The target is AXY_18740, a UPF0311 protein from Bacillaceae; the sequence used here may be one domain of it.

Target sequence: MNFKGELVMELYVHCDPALEIGDMFDGNKKVIPIVGGSFEGPNIKGEVLPGGADWNVTRPDGSSEVWARYTLKADDGTLILVTNQGKLVPKPSAGEEDKPFNFKEDMYAYTVPSFEVSDEKYNWLNNSMFIGTLDLDPKGVHLHFYKIV

Starting minibinder, 65 residues: SINELFGKFSRKELQQFPGFTTMPFMTEKEFEKELEKKGFPEEQKEAFRELYKAMVEEREEERRR

Modelled complex:
């Protein structure tokens, strides 16, 4: 079975430098504050509110796990809670390790966002499953969220 | 861009720095601690320091816009 994804949001999430928690048996942990940003999609747009964070883990093998919790504010004033979990893992090499690094070609970087919103006009956020892609941005991260249809 | 800065390195070089994708979000103190954990040759340490500095400078430039 093949699933299909329908783009519902593009986001720029702005981050401040991390609060280092430190090394533990299961990884190096840090809290990356979320301080702003924006999102836009075919049926909703607005801003990323400050006050959230990514509780980030670098696993012993060097890959990263993302666990972010934050709030979106749509242009109509509606507040939406987001939890976004993901993994950033180097893809298997095909013997071309000397080539310049390219994030999209070299990294498996995907997330599974979820939403909570009380306004019924946005129930499609409550009632759907989503996947996300993640890329790096000078001020934070650049994300695209897709509804599984 | 951050991707262009990383692109000055091979994936083999970058993967030697654990969690390199979080490098743009490290403080200088955290970055130096992580750099010193892996017995890198001094020349390679300087290359990673130049990368880190460039990432911080790009972030600061974007914030001033």
């Amino acid at each position: 079975m093949n699933f299909k994804g329908e783009l519902v949001m593009e986001l720029y999430v702005h981050c401040d430098p991390a609060l280092e928690i430190g090394d533990m048996f299961d990884g190096n942990k840090k809290v990356i504050p979320i301080v702003g940003g924006s999102f836009e999609g075919p049926n909703i747009k607005g801003e990323v509110l400050p006050g959230g964070a990514d509780w980030n883990v670098t696993r012993p093998d060097g890959s990263s796990e993302v666990w972010a919790r934050y709030t979106l504010k749509a242009d109509d004033g509606t507040l939406i809670l987001v939890t976004n979990q993901g993994k950033l893992v180097p893809k298997p090499s095909a013997g071309e390790e000397d080539k310049p690094f390219n994030f999209k070609e070299d990294m498996y970087a995907y997330t599974v966002p979820s939403f909570e919103v009380s306004d019924e006009k946005y129930n499609w956020l409550n009632n759907s499953m989503f996947i996300g892609t993640l890329d790096l941005d000078p001020k934070g991260v650049h994300l695209h969220f897709y509804k599984i249809v | 861009s951050i991707n262009e800065l990383f692109g000055k390195f091979s994936r083999k070089e970058l993967q030697q720095f654990p969690g390199f994708t979080t490098m743009p979000f490290m403080t200088e103190k955290e970055f130096e601690k992580e750099l010193e954990k892996k017995g890198f040759p001094e020349e390679q340490k300087e290359a990673f320091r130049e990368l880190y500095k460039a990432m911080v400078e790009e972030r600061e430039e974007e914030r001033r816009r």

The site spans target strands bearing Ile32, Asn56, Val66, Leu88 and Leu136, along with loops bearing Phe101 and Pro138. It also includes acidic target residues such as Glu20, Asp23, Glu97 and Asp98. All structures and binding outcomes below are computed, and none has been measured. Each mutant is made from, and compared with, the baseline: the best design so far.

## Mutant 1: G7R/E34P

Taken as a whole, G7R/E34P is predicted to bind less tightly than the starting design, which remains the baseline. The binder's Glu34 hydrogen-bonds to target Asn28, though it sits near acidic Glu20 and Asp23. Proline removes both the bond and the like charge, and may distort the third helix. Binder Arg7, like the glycine before it, only grazes the target.

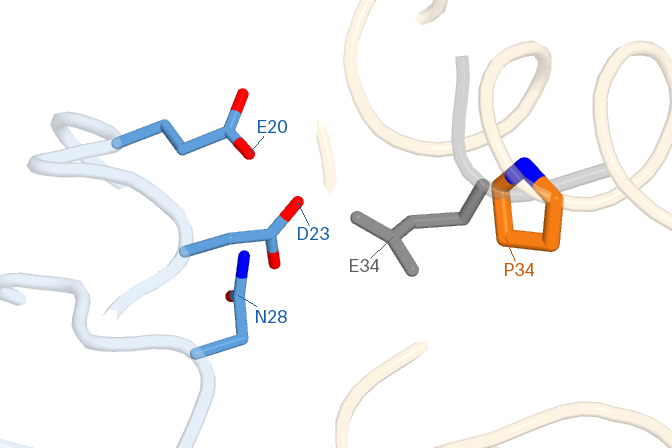
E34P near target Glu20, Asp23 and Asn28, with the old side chain gray, the new one orange and target residues blue. These views use one predicted model apiece and draw its polar contacts as dashes; the text counts only contacts that most of the models share.

## Mutant 2: K12R/Q15R/T22F

Bottom line on K12R/Q15R/T22F: improved predicted binding, and a new baseline. In the binder's central loop, Thr22 hydrogen-bonds to target Lys30, whereas Phe22 lies against Ile32, Asn56, Ser64, Val66 and Leu88, a partly nonpolar surface that plausibly suits a ring. In the second helix, Arg12 adds a salt bridge to target Asp98, and Arg15 adds hydrogen bonds to target Ser93 and the Lys91 backbone. Any of the swaps could contribute.

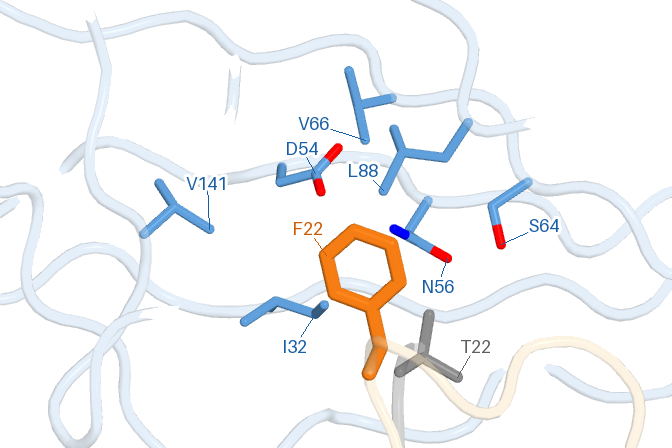
T22F among target Ile32, Asn56, Ser64, Val66 and Leu88.

## Mutant 3: F22I/E58K

With F22I/E58K, the binder is expected to bind far less readily. Its Ile22 touches only target Lys30, leaving the surface that phenylalanine covers. In the fourth helix, Lys58 meets target Pro138 just as glutamate does. The missing ring is the likelier cause, although the charge reversal cannot be excluded.

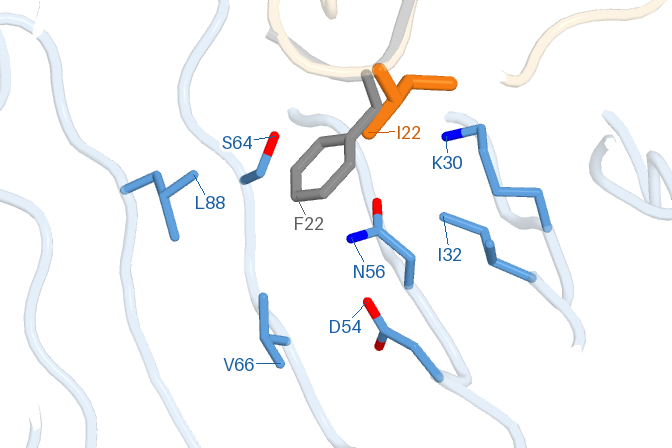
F22I with target Lys30, Ile32, Asn56, Val66 and Leu88.

## Mutant 4: F6M/E34Q

After F6M/E34Q, the binder shows a computed gain in affinity, and both swaps carry forward. Met6, in the first helix, keeps phenylalanine's contacts with target Phe101 and Leu136. Gln34 removes a negative charge beside target Asp23, which may ease repulsion while preserving the helix. Binder Phe20 also gains contact with target Met107. Neither swap is tested separately.

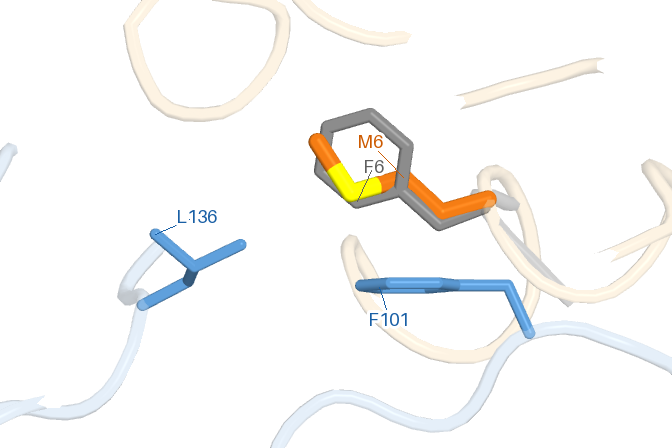
F6M beside target Phe101 and Leu136.

## Mutant 5: I2E/R12L/F20I

The I2E/R12L/F20I mutant is predicted to bind far less tightly than the baseline. It cannot be placed reliably on the target, so only the old contacts offer clues. Binder Ile2 rests on target Leu136 and Pro138, binder Arg12 pairs with Asp98, and binder Phe20 meets Phe101 and Met107. Adding charge at a nonpolar contact, removing a salt bridge and losing a ring could each hurt.

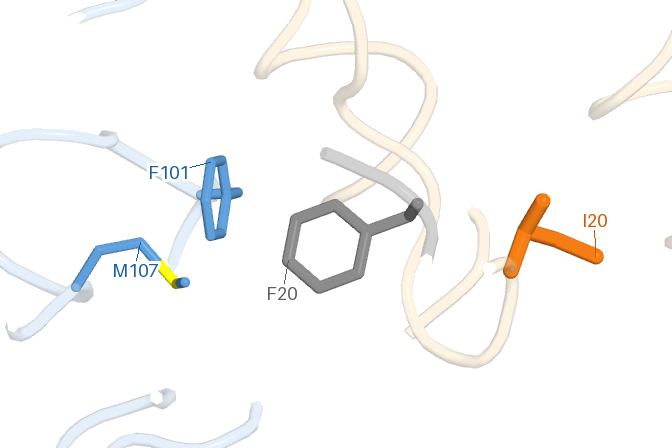
F20I near target Phe101 and Met107, with the mutant laid onto the baseline's pose.

## Mutant 6: F22Q/F25K

The verdict on F22Q/F25K: much poorer predicted binding. No dependable bound arrangement emerges. In the baseline, binder Phe22 covers the target's strands, while binder Phe25 lies against Cys15, Ile32, Lys139 and Gly140. Making both loop residues polar probably removes much of the nonpolar surface buried on binding.

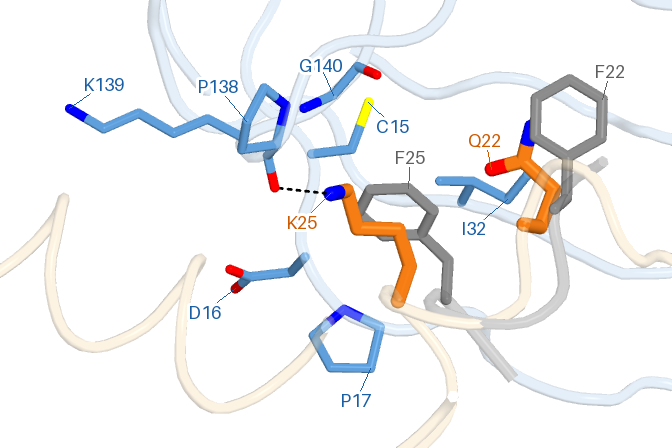
F25K and F22Q with target Cys15, Ile32, Lys139 and Gly140.

## Mutant 7: R11V/F20P

Carrying R11V/F20P, the binder is modelled as binding far less readily. Val11, in the second helix, keeps the backbone hydrogen bonds to target Glu97 and Lys99 but loses arginine's salt bridges to Glu96 and Asp106. Binder Pro20 gives up contact with target Phe101 and Met107 and may constrain the loop. New salt bridges elsewhere apparently do not compensate.

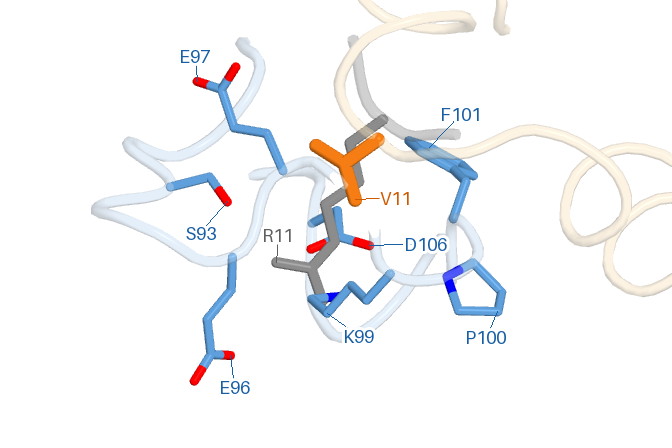
R11V among target Glu96, Glu97, Lys99 and Asp106.

## Mutant 8: G19T/F20W/K33R

G19T/F20W/K33R brings a large predicted loss in affinity. Binder Thr19 touches target Asn28 and Thr58 but lacks glycine's backbone hydrogen bond to Gly62. Binder Trp20 keeps target Met107 but trades Phe101 for Gly62 and Pro90. The binder's Thr21 and Phe25 also lose contacts, suggesting that extra bulk displaces the loop. A salt bridge from binder Arg33 to target Asp23 does not rescue it.

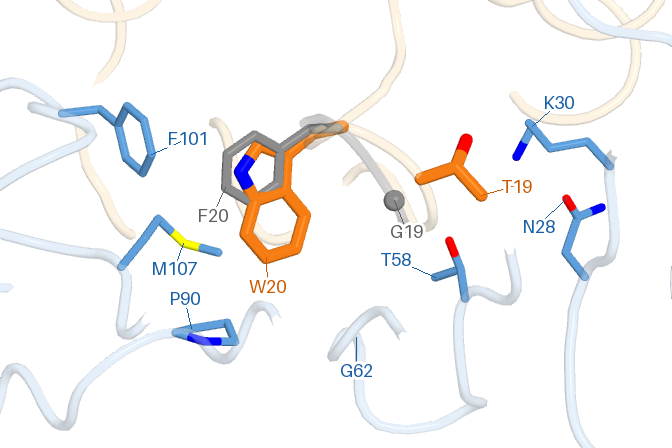
F20W and G19T with target Thr58, Gly62, Pro90, Phe101 and Met107.

## Mutant 9: R11L/Q34P

Taken together, the R11L/Q34P swaps are expected to loosen binding relative to the baseline. Binder Leu11 finds target Pro90 and Phe101 but forfeits arginine's salt bridges and backbone hydrogen bonds, probably a poor trade beside an acidic loop. Binder Gln34 has little contact to lose, so any cost of proline may come through the helix.

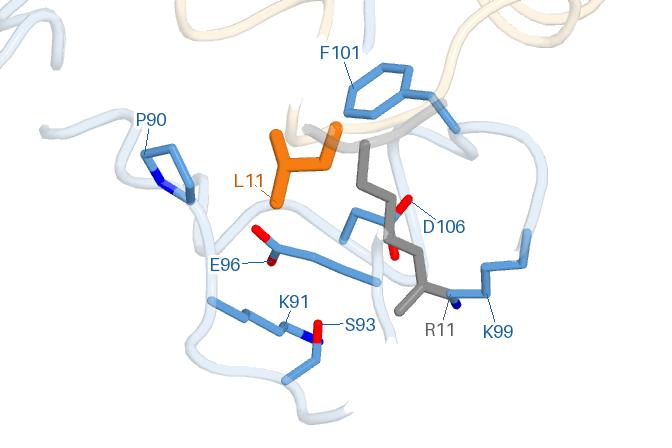
R11L with target Pro90, Glu96, Phe101 and Asp106.

## Mutant 10: L14A/P18K

Bottom line on L14A/P18K: poorer computed binding. Ala14, in the second helix, still touches target Phe101 but offers less surface than leucine. In the loop, Lys18 hydrogen-bonds to the backbone of target Pro60, where proline only brushes the target. Meanwhile, binder Gly19 loses its bond to target Gly62 and binder Phe20 leaves Met107, which may outweigh the gain.

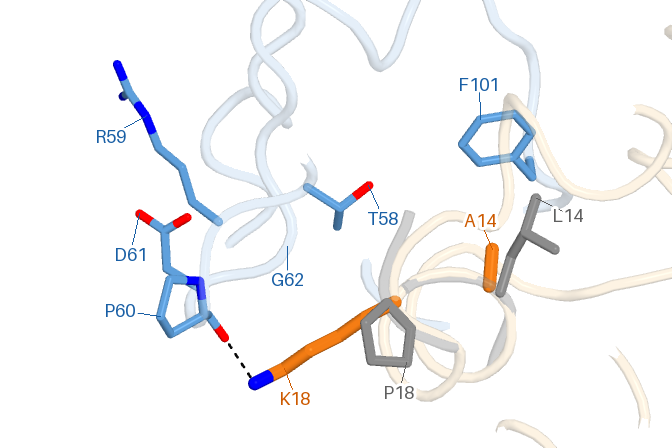
P18K and L14A with target Pro60, Gly62 and Phe101.

## Mutant 11: L14K/R15M/F22I

With L14K/R15M/F22I, the binder is predicted to bind far less readily. Its position on the target is uncertain. Judging from the baseline, Lys14 would bring charge against target Phe101, Met15 could not keep arginine's hydrogen bond to target Ser93, and Ile22 again removes the binder's ring from the strands. These effects cannot be separated.

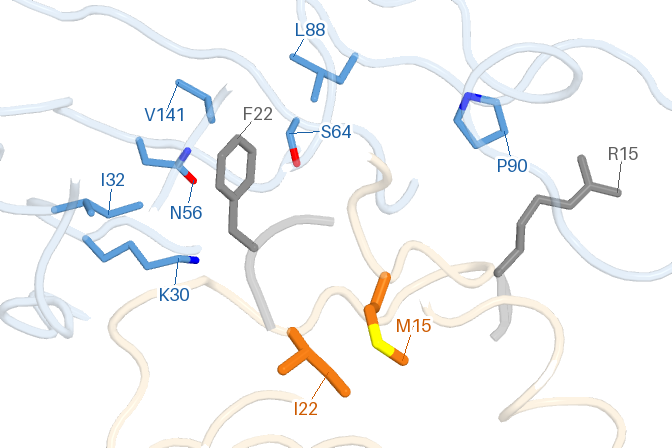
F22I and R15M near target Ile32, Leu88 and Pro90, with the mutant laid onto the baseline's pose.

## Mutant 12: R12K/F22L/M55L

After R12K/F22L/M55L, modelled affinity falls far below the baseline's. Binder Lys12 keeps its charge but loses the salt bridge to target Asp98. Binder Leu22 reaches only target Lys30 and Asn56, suggesting that a nonpolar side chain here also needs a ring's size and shape. Position 55, in the fourth helix, makes no lasting target contact with either residue.

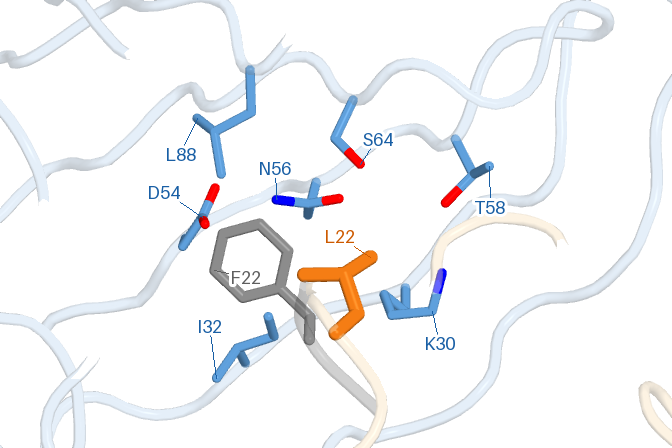
F22L with target Lys30, Ile32, Asn56 and Leu88.

## Mutant 13: N3H/E58L

The N3H/E58L mutant is predicted to bind more tightly, and becomes the baseline. In the first helix, His3 exchanges asparagine's hydrogen bond to the target's Phe103 backbone for one to Asp135, and also leans on Leu136. Binder Leu58 keeps the contact with target Pro138, whose nonpolar ring may suit leucine better than glutamate. Either swap, or both, could explain the gain.

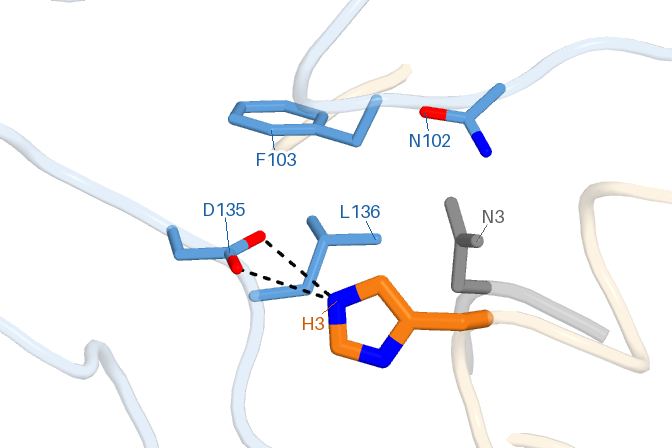
N3H with target Phe103, Asp135 and Leu136.

## Mutant 14: F9I/P24I

The verdict on F9I/P24I: poorer predicted binding. Both are binder loop positions. Ile9 retains the backbone hydrogen bond to target Phe101, and Ile24 adds a contact with target Pro138, so the local contacts do not explain the drop. Small shifts may matter, since binder Ile2 leaves Pro138 and binder Arg11 loses its backbone bond to target Glu97.

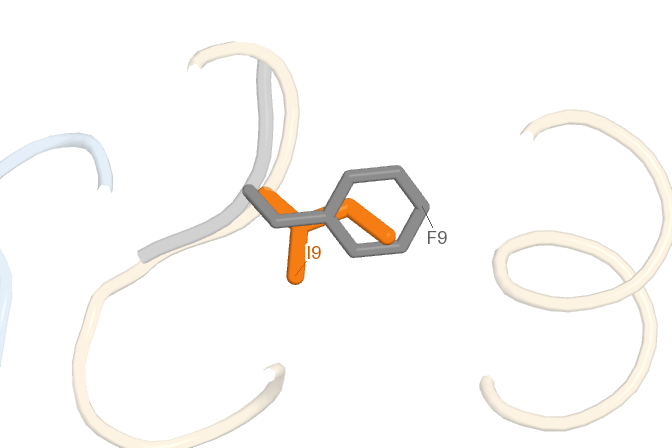
F9I, with no target residue close enough to be drawn.

## Mutant 15: T21V/R59H

Carrying T21V/R59H, the binder is expected to bind less readily. In the loop, Val21 keeps threonine's contacts with target Leu88 and Phe103 and adds Leu136. In the fourth helix, His59 replaces arginine's packing against target Pro17 and Pro138 with a hydrogen bond to the Pro138 backbone. Losing that packing or the threonine hydroxyl could be responsible.

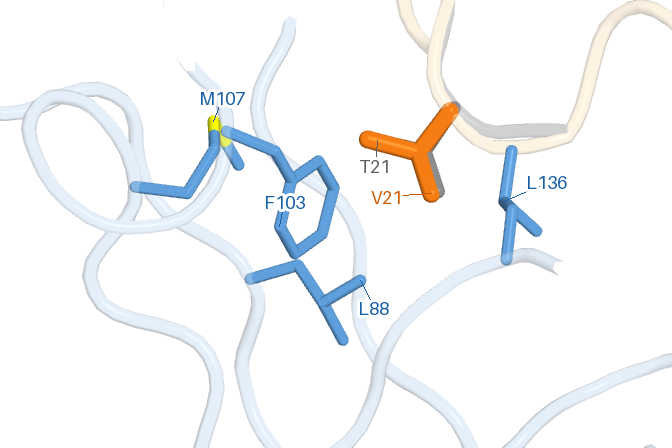
T21V with target Leu88, Phe103, Met107 and Leu136.

## Mutant 16: F9I/T21V/R59H

After F9I/T21V/R59H, the binder shows a large computed loss in affinity relative to the baseline. Only F9I distinguishes this mutant from the last, so it appears to deepen the loss. Binder Ile9 now lacks the backbone bond to target Phe101, and binder Ile2 comes away from Leu136, Asp137 and Pro138. Phe9 may help position the binder's first helix.

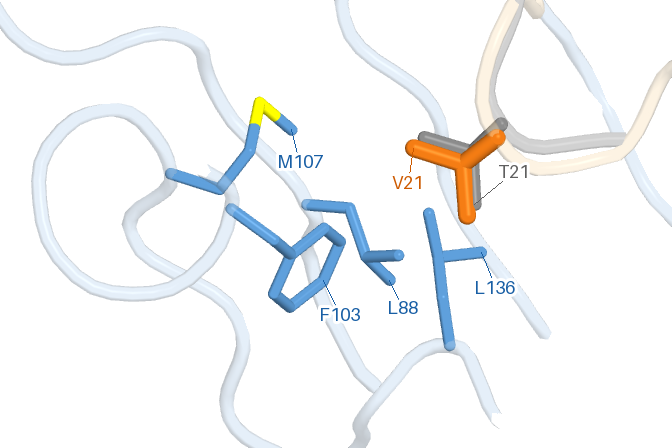
T21V in this mutant, beside target Leu88, Phe103 and Leu136.

## Mutant 17: I2V/S10T

As a pair, I2V/S10T is predicted to give about as tight a grip as the baseline, which stays in place. Binder Val2 still meets target Leu136, Asp137 and Pro138, and binder Thr10, in a loop, still rests against Asp98. Both conservative swaps preserve the old contacts.

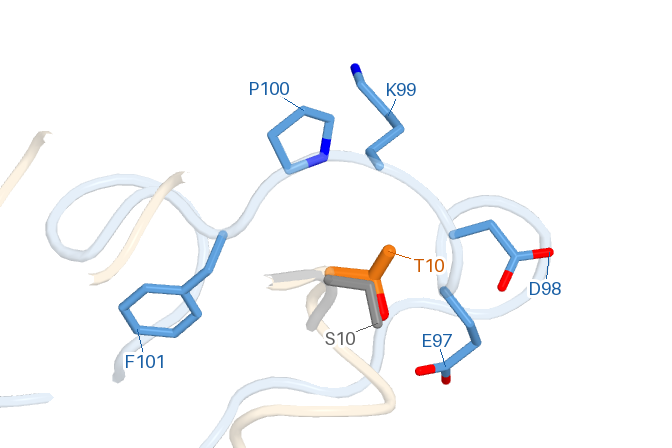
S10T beside target Glu97, Asp98 and Lys99.

## Mutant 18: I2T/F22W/K37D

Bottom line on I2T/F22W/K37D: predicted binding is essentially unaffected, and the baseline stands. Binder Trp22 covers much the same surface as phenylalanine, reaching target Val141 and hydrogen-bonding to Ser64. Binder Thr2 keeps only target Leu136, while Asp37, in the third helix, turns a salt bridge with target Asp23 into a like-charge pairing. The swaps may each be minor, or gains and losses may cancel.

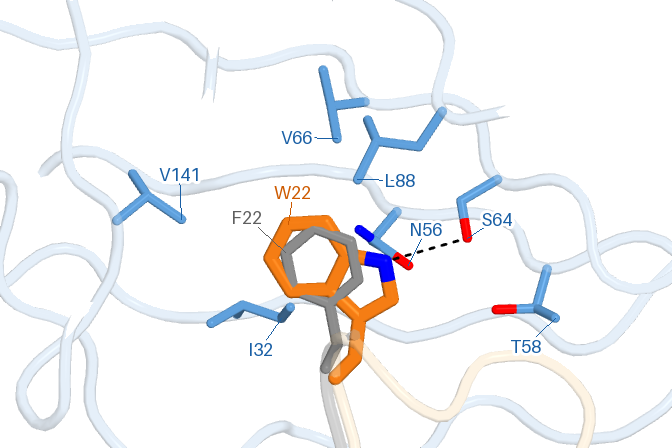
F22W among target Ile32, Ser64, Val66, Leu88 and Val141.

## Mutant 19: F17L/R63M

With F17L/R63M, the binder is modelled as binding about as before, and neither swap is kept. Loop position 17 has no persistent target contact either way. In the fourth helix, Met63 still touches target Lys139 but loses arginine's salt bridge to Asp16 and hydrogen bond to the Cys15 backbone. Those links may be dispensable, or offset by new contacts elsewhere.

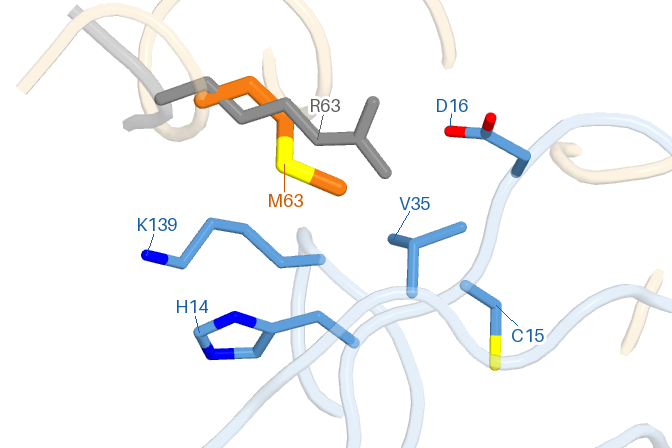
R63M with target Cys15, Asp16 and Lys139.

## The final design and what the target wants

The best design is mutant 13, which carries N3H/F6M/K12R/Q15R/T22F/E34Q/E58L. It is predicted to bind far better than the start, with a confidently modelled interface.

Final sequence: SIHELMGKFSRRELRQFPGFTFMPFMTEKEFEKQLEKKGFPEEQKEAFRELYKAMVELREEERRR

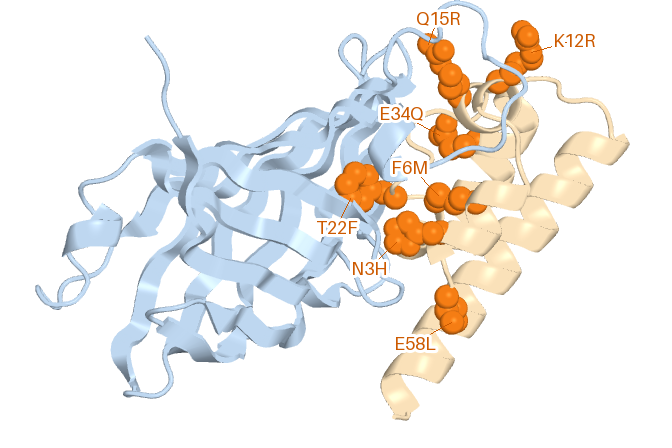
The final complex, with the target pale blue, the binder pale orange and side chains that differ from the start as orange spheres.

The predictions favor a binder loop that lays aromatic rings on the target. The clearest preference is for phenylalanine, or possibly tryptophan, at binder position 22, over target Ile32, Val66 and Leu88. Around it, they favor binder Phe20 against target Phe101 and Met107, binder Phe25 against Cys15 and Ile32, and binder Gly19 for its backbone bond to Gly62.

Beside the target's acidic Glu96 to Asp98 stretch, they favor arginines at binder positions 11 and 12, with Arg15 nearby. Target Phe101, Leu136 and Pro138 suit nonpolar partners, supplied by binder Ile2 or Val2, Met6, Leu14 and Leu58. The binder's His3, Phe9, Thr21, Arg59 and neutral Gln34 are also worth keeping, while positions 10, 17, 37 and 63 appear more tolerant.

The predictions disfavor nonaromatic residues at binder position 22, isoleucine, proline or tryptophan at 20, lysine at 25, aliphatic residues at 11, isoleucine at 9 and proline at 34. Because every mutant combines swaps, these position-by-position preferences remain inferences.